Tuning a minibinder against a bacterial peroxiredoxin

The target is a thioredoxin-dependent peroxiredoxin from Burkholderiales, a member of an enzyme family that reduces peroxides.

Target sequence, possibly one domain of the protein: MSLQDKLDAFRADFKAGKPPFNAPPEIHPVMERATAELIASGQAARAIKAGDRAPHFNLKDQDGNDVSSAALLVKGPLVVTFYRGVWCPYCNIELQAINEVLPQIQTYGANVVAISPQTPVNSRKSVRTNELGFPVLSDVNGQTGADFGLRFALPHYLVELYKNLKNDLPTFNNDPSWTLPMPARYVIGQDGIVLYSEVNPDYTRRPDPSHIFPVLEKATANA

The site spans several helices and loops. It includes a hydrophobic patch around Phe14, Phe21, Trp87 and Leu165, a loop carrying Pro19 and Pro20, and a basic helix bearing Arg124, Lys125 and Arg128.

Starting minibinder, 64 residues: QSRSDYMRRMMEEMAREFAEAYGANDEELARIMQMVDEDDDDDGEGNYFYFPFRLWLIWYRRNQ

Predicted starting complex, target first:
Amino acid sequence: MSLQDKLDAFRADFKAGKPPFNAPPEIHPVMERATAELIASGQAARAIKAGDRAPHFNLKDQDGNDVSSAALLVKGPLVVTFYRGVWCPYCNIELQAINEVLPQIQTYGANVVAISPQTPVNSRKSVRTNELGFPVLSDVNGQTGADFGLRFALPHYLVELYKNLKNDLPTFNNDPSWTLPMPARYVIGQDGIVLYSEVNPDYTRRPDPSHIFPVLEKATANA
Amino acid sequence: QSRSDYMRRMMEEMAREFAEAYGANDEELARIMQMVDEDDDDDGEGNYFYFPFRLWLIWYRRNQ
Repeated sequence: MSLQDKLDAFRADFKAGKPPFNAPPEIHPVMERATAELIASGQAARAIKAGDRAPHFNLKDQDGNDVSSAALLVKGPLVVTFYRGVWCPYCNIELQAINEVLPQIQTYGANVVAISPQTPVNSRKSVRTNELGFPVLSDVNGQTGADFGLRFALPHYLVELYKNLKNDLPTFNNDPSWTLPMPARYVIGQDGIVLYSEVNPDYTRRPDPSHIFPVLEKATANA
Repeated sequence: QSRSDYMRRMMEEMAREFAEAYGANDEELARIMQMVDEDDDDDGEGNYFYFPFRLWLIWYRRNQ
């Protein structure tokens, strides 16, 4: 079963109002409107992409340790996945899929980090929930996501829906801004140049993790 | 009223409704209800999506 098949299975159950969510049918048009407006904004096309120099970052992992992109790039290529938070089922499904292929990524000498705007406590919850074998970094205030061109503000009507669902982003992120990164996956070469990029303004759709393997193979062959 | 009290009641209701729909036996029901206690201990960060997603994974694995 591919990553997108599992995402589609979840989405179908959720939209059908099935247990355990029992989603009220009126929430779906609201969330879909927000996604459609984000796609129409064209912001994804302006994000960091393959060929660009990757922004640097130095962030706390789930245990409070500093993790530097520059230090990781000395060791090999760096796979970076931006996600929304532990509260997001689609993000959890993707993180699990990346974790399943982590040993294969590592055969190329590459490291993996996940980045979200969540506090370290909530990043640690992501690690536990998904049994992750790679660090989860906390982009407090969302500056790294912004540097990558990924950060967007939720429209007011979606903020109100999230409040009613007790999805209180300011608490998850210790940041009153009501912003999130568009989900994204990057491979950064040791020279700091992005070798692979995907930016997903529709958070229900994610390319399969296997898409990075040809890029990683070329990166190690050229080392 | 505490927000954690509200969230716990919501999670319990979700768990009972899920267990009925899932057709849970006694051991499965006990495990599902134990998940409410485990999630409540991660206190302060509950929402509508997180706990029921963990339940959905049980459903998904059984039917795949």

All structures and outcomes here are computed predictions, with no assay behind them. Each design applies its swaps to the template, meaning the best binder so far.

1. Problem: How would you describe the impact of Glu45Met and Pro52Trp on binding? Solution: Negative, by prediction. In the binder's third helix, Pro52 rests on target Pro20 and Phe21, and tryptophan extends that reach to Phe10 and Phe14. In the preceding loop, Met45 gives up packing against target Asn122 and Phe172. The larger ring may crowd the interface, but either swap could be responsible.

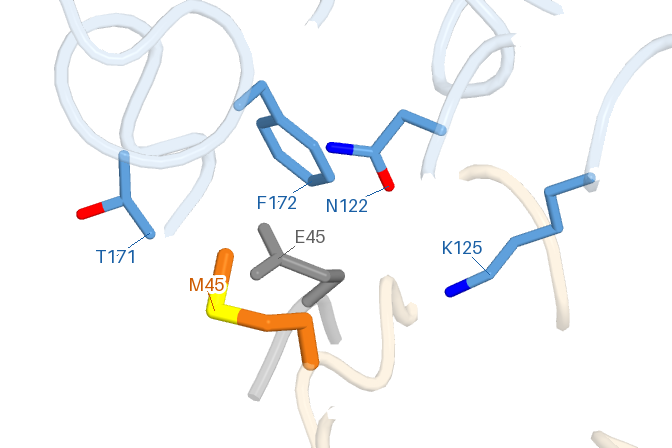
Glu45Met, with the old side chain in gray, the new one in orange, and target Asn122, Lys125, Thr171 and Phe172 in blue. Here and below, any dashes link polar atoms that lie close in one sampled model; the discussion ignores those that don't recur across predictions.

2. Problem: Are Asn25Asp and Pro52Gly a help, a hindrance, or neither? Solution: A help to predicted binding, and both enter the template. Binder loop position 25 has no lasting target contact in either form. Gly52 only grazes target Pro20 and Phe21, while binder Met14 now settles against Pro20. Removing bulk may let neighbouring residues fit better, though the swaps are not tested apart.

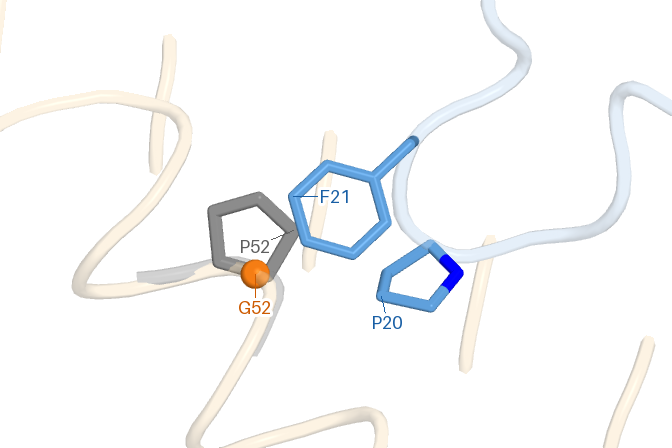
Pro52Gly beside target Pro20 and Phe21.

3. Problem: Does the variant with Glu45Asp, Phe53Arg and Tyr60Lys gain or lose affinity? Solution: It loses a great deal of predicted affinity. In the binder's third helix, Arg53 trades packing on target Ile93 for a hydrogen bond to Gln96, and Lys60 lets go of target Lys6. The shorter Asp45 keeps its backbone hydrogen bonds but sheds its packing. Replacing aromatic surfaces with charges plausibly contributes to the loss.

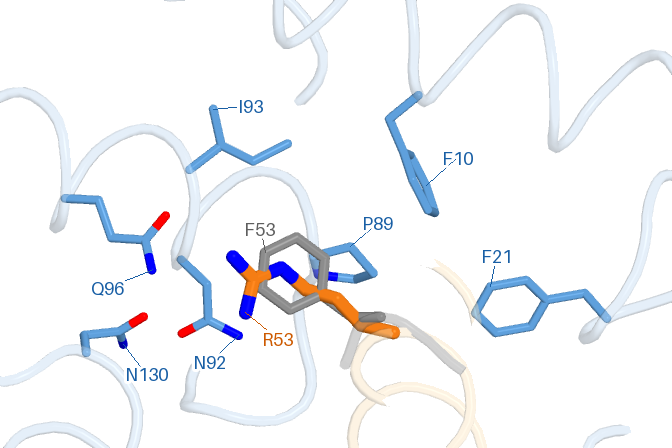
Phe53Arg among target residues including Pro89, Asn92, Ile93 and Gln96.

4. Problem: How do Phe49Leu and Leu55Phe affect the favourability of binding? Solution: It is predicted to go down. Both sit in the binder's third helix. Phe49 spans target Phe14, Phe21, Leu165 and Asn167, whereas leucine keeps only Phe14. Binder position 55 meets target Pro20 either way, so poorer filling of the hydrophobic patch is the likelier cause.

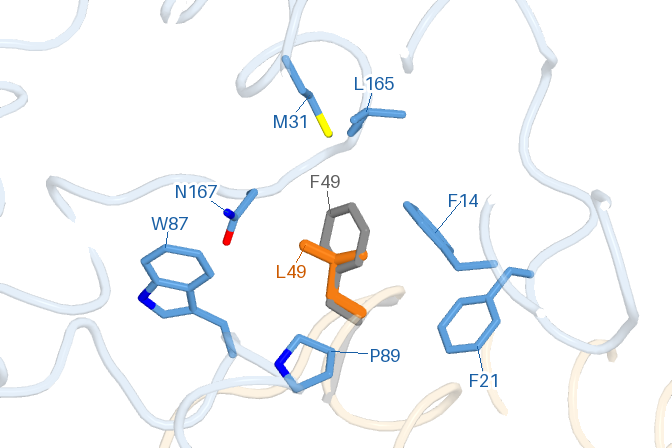
Phe49Leu with target residues including Phe14, Phe21, Leu165 and Asn167.

5. Problem: What happens if we go with Phe49Tyr and Trp56Tyr? Solution: Modelled binding gets weaker. Tyr49 gains a hydrogen bond to the backbone of target Leu165 but leaves Phe14. Further along the binder helix, Tyr56 preserves the hydrogen bond to target Asp13 while losing Lys6 and Ala9. The new polar contact may not repay the lost packing.

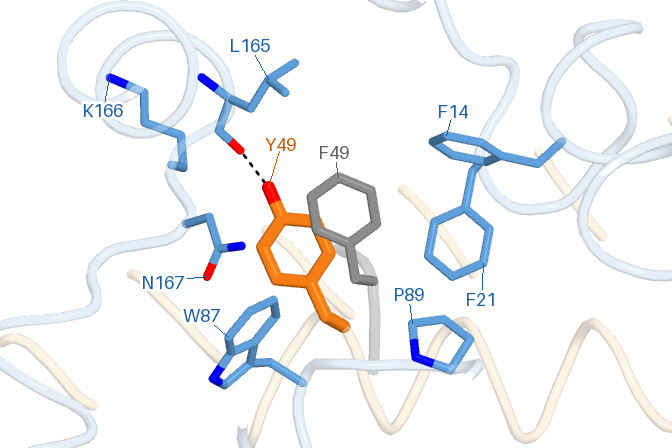
Phe49Tyr near target Phe14, Phe21, Trp87, Leu165, Lys166 and Asn167.

6. Problem: Should Tyr48Phe with Phe49Met be considered a gain-of-binding variant? Solution: No, predicted binding is about the same, and the template stays. Without its hydroxyl, binder position 48 loses a hydrogen bond to the backbone of target Phe21 and leans on Lys166 instead. Met49 touches target Phe14, Phe21 and Pro89, suggesting that a long, flexible hydrophobic chain can stand in for the ring.

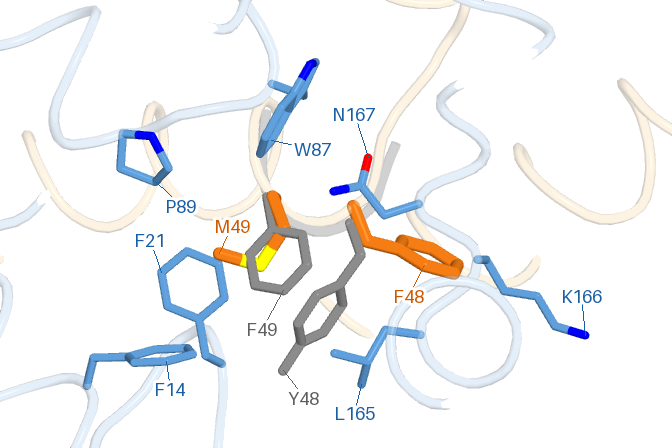
Tyr48Phe and Phe49Met with target residues including Phe14, Phe21, Pro89 and Lys166.

7. Problem: What is the impact of Asp43Glu and Tyr60Phe on binding? Solution: Positive, by prediction, and both join the template. In the binder's loop, Glu43 keeps the salt bridge to target Arg124, adds another to Arg128 and lies against Val121. Phe60 adds target Met1 and Ala9 to the existing Lys6 contact. A longer acid seems to suit the basic helix, and a less polar ring may pack better, but the credit cannot be divided.

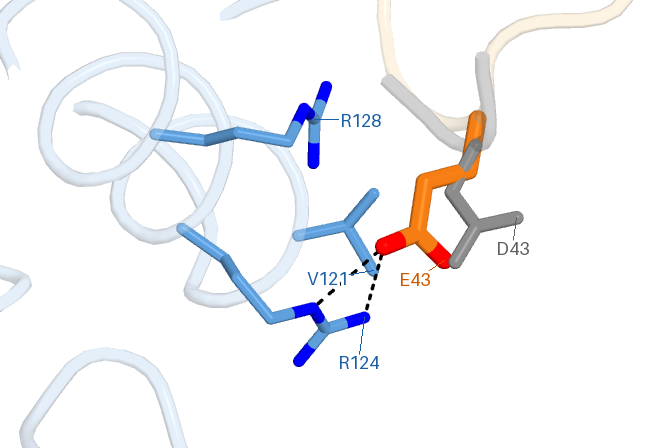
Asp43Glu beside target Val121, Arg124 and Arg128.

8. Problem: What is the verdict on Glu17Gln, Tyr48Ser and Trp59Arg: help, hindrance, or neither? Solution: A help to computed binding, so all three are carried forward. Where binder Trp59 only brushes target Asp13, arginine forms a salt bridge with it and a hydrogen bond to the backbone of target Pro19. Ser48 largely withdraws from target Phe21, and Gln17, in the binder's first helix, retains the hydrogen bond to target Asn22. The arginine is a tempting explanation, although it is never tested alone.

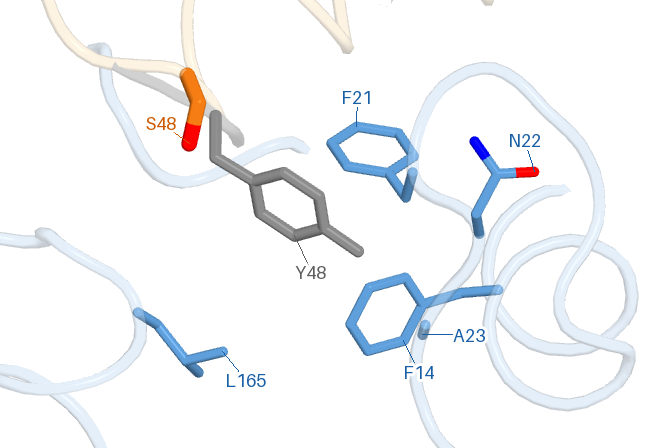
Tyr48Ser near target Phe21, Asn22 and Leu165.

9. Problem: Is affinity gained or lost with Glu13Ala and Phe49Thr? Solution: Predicted affinity falls sharply. Position 13, in the binder's first helix, makes no stable target contact before or after. Thr49 scarcely reaches the patch that phenylalanine fills, the binder shifts, and its Asn47 loses a hydrogen bond to target Asn167. Threonine is probably too short and polar to anchor here.

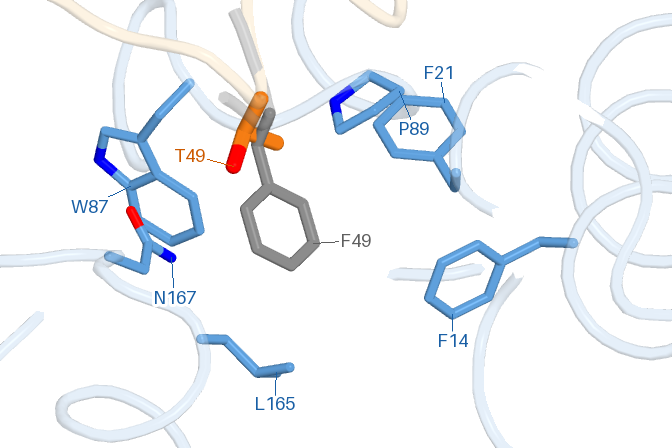
Phe49Thr with target residues including Phe14, Phe21, Trp87 and Pro89.

10. Problem: How is the favourability of binding affected by Asp39Glu and Gly44Ala? Solution: It is essentially unaffected in the prediction, and neither is kept. Glu39, in the binder's second helix, makes a new salt bridge to target Lys125, while loop position 44 remains marginal. Binder Glu43 and Glu45 lose their backbone hydrogen bonds to that lysine, and Phe49 loses target Phe14, so gains and losses may cancel.

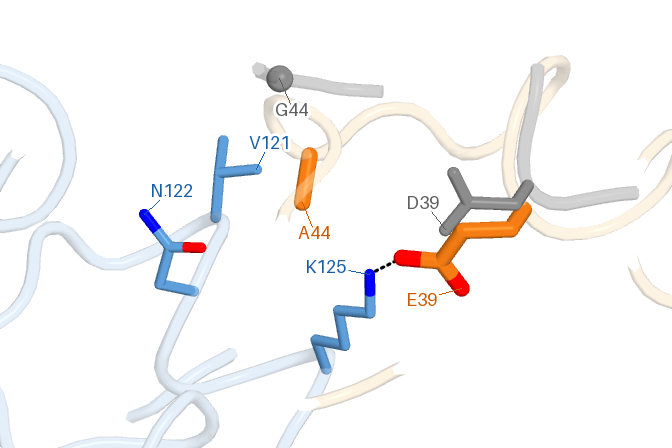
Asp39Glu and Gly44Ala with target Val121, Asn122 and Lys125.

11. Problem: What happens to binding with Glu45Pro and Tyr50Leu? Solution: Little change is predicted, and the template stands. Pro45 keeps the backbone hydrogen bond to target Lys125 and adds contact with Phe172. In the binder's third helix, Leu50 still fits against target Val86 and Thr129, but loses the Lys125 contact and the hydrogen bond to Thr129. That bond appears dispensable, at least in this pairing.

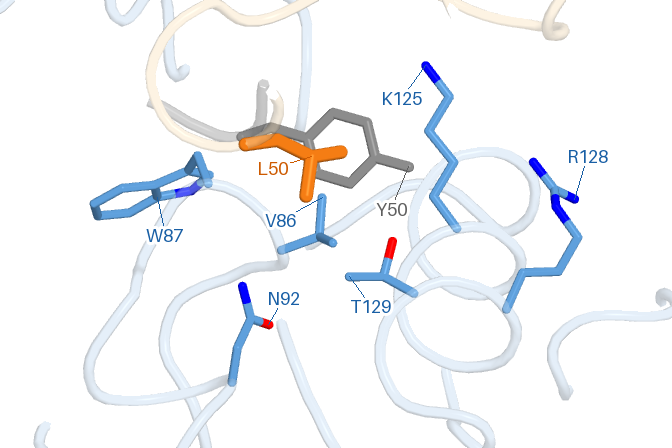
Tyr50Leu near target Val86, Lys125 and Thr129.

12. Problem: Does Glu45Ser with Tyr50Phe count as a gain-of-binding variant? Solution: No, it is expected to lose binding. Phe50 packs much as tyrosine does but cannot hydrogen-bond to target Thr129. Ser45 gains hydrogen bonding to target Asn122 and exchanges Thr171 for Phe172. Since Leu50 also lacks the Thr129 bond, that loss alone is a poor explanation. Binder Glu43 leaving target Val121 and binder Phe49 leaving target Trp87 may matter, but the contacts do not settle it.

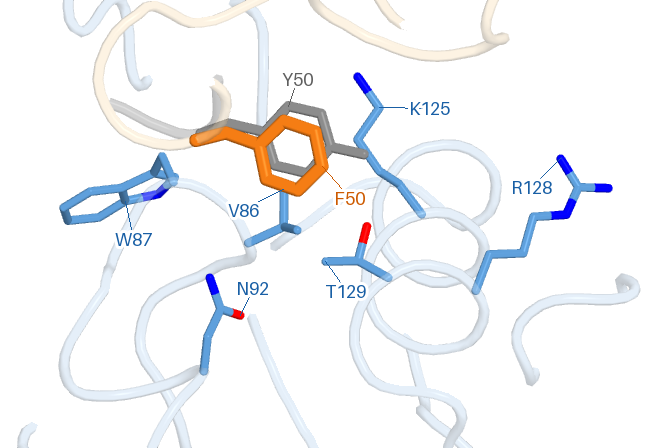
Tyr50Phe near target Val86, Lys125 and Thr129.

13. Problem: How would you describe the impact of Asp39Glu and Gly52Leu? Solution: Strongly negative for predicted binding. Glu39 again pairs with target Lys125, as it does harmlessly in design 10, so suspicion falls on Leu52. It presses against target Pro20 and Phe21, while binder Met14 and Gln17 lose target Pro20 and Asn22, respectively. Together with the tryptophan design, this suggests that position 52 has little room for bulk.

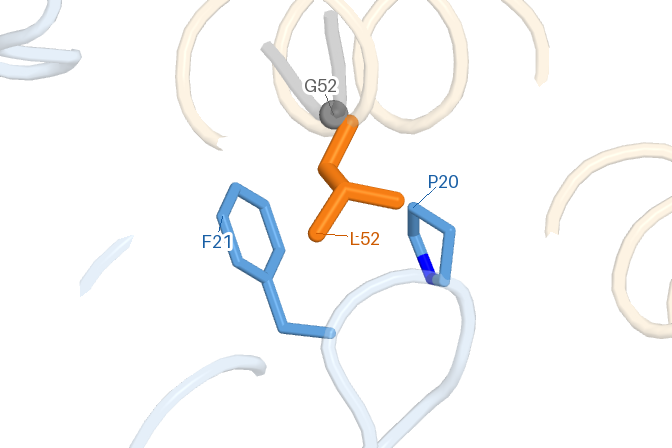
Gly52Leu beside target Pro20 and Phe21.

14. Problem: Do Met14Glu and Phe18Tyr help, hinder, or do neither? Solution: They are a major hindrance to modelled binding. In the binder's first helix, Phe18 covers target Pro19 and Pro20, but tyrosine holds no consistent contact. Glu14 still meets target Pro20, now placing a charge beside a nonpolar ring. These prolines probably prefer hydrophobic partners, though either swap could dominate.

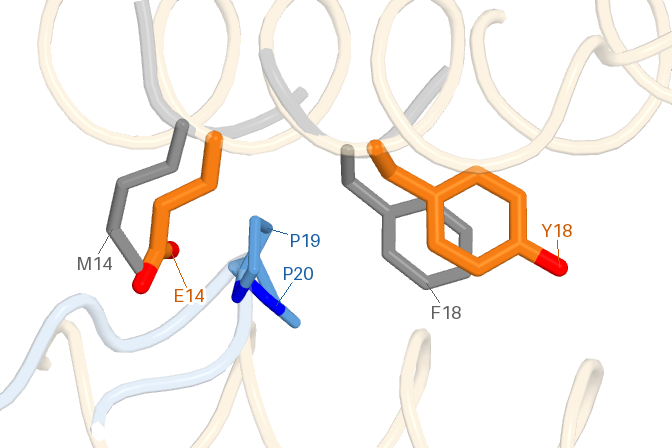
Met14Glu and Phe18Tyr with target Pro19 and Pro20.

15. Problem: Does the variant with Asp42Glu and Phe60Glu gain or lose affinity? Solution: Computed affinity drops steeply. In the binder's loop, Glu42 keeps the salt bridge to target Arg128 and adds packing on Lys125. Glu60 abandons target Met1 and Lys6 and sits near the similarly charged Asp13, which also loses its packing with binder Trp56. Repulsion and lost hydrophobic contact are the likely costs.

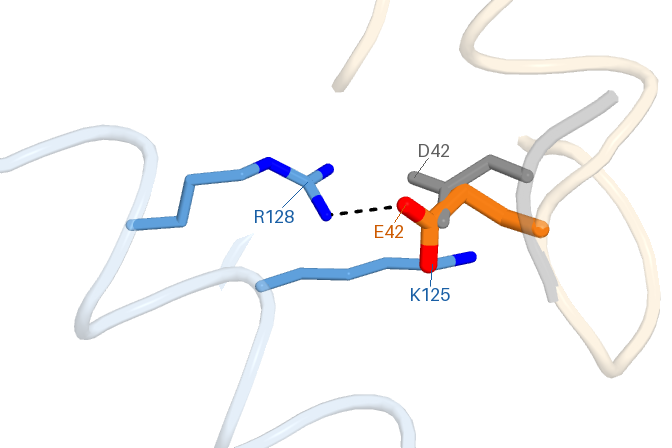
Asp42Glu beside target Lys125 and Arg128.

The best binder overall is design 8, predicted to bind far better than the start, with a confidently modelled interface. It carries Glu17Gln, Asn25Asp, Asp43Glu, Tyr48Ser, Pro52Gly, Trp59Arg and Tyr60Phe.

Final sequence: QSRSDYMRRMMEEMARQFAEAYGADDEELARIMQMVDEDDDDEGEGNSFYFGFRLWLIRFRRNQ

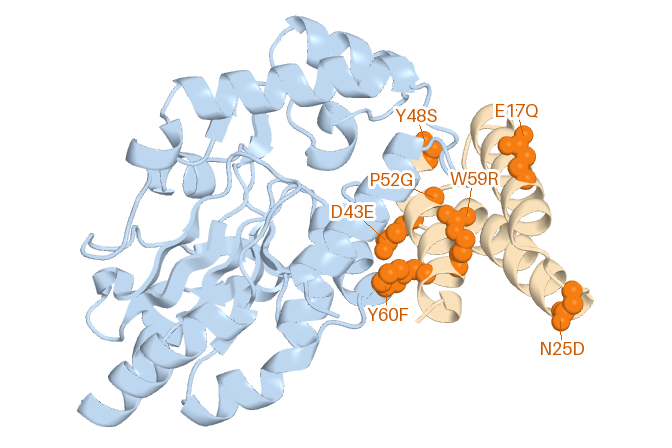
The whole final complex, with the target in pale blue, the binder in pale orange and side chains that differ from the start as orange spheres.

What does this target want? Because the swaps come in groups, preferences at single positions remain inferences. The predictions favor a hydrophobic face on the binder's third helix: Phe49 in the target's aromatic patch, with methionine a possible substitute, supported by Tyr50 or perhaps leucine, Phe53, Trp56 and Phe60. They also favor glycine at binder position 52 and nonpolar Met14 and Phe18 over the target's proline loop.

Around that core, the predictions favor complementary charges, with binder Asp42 and Glu43 facing target Arg128 and Arg124, and binder Arg59 facing target Asp13. On the binder, they argue against bulk at 52, against leucine, threonine or tyrosine at 49, against added polarity at 14 and 18, and against charges at 53 or 60.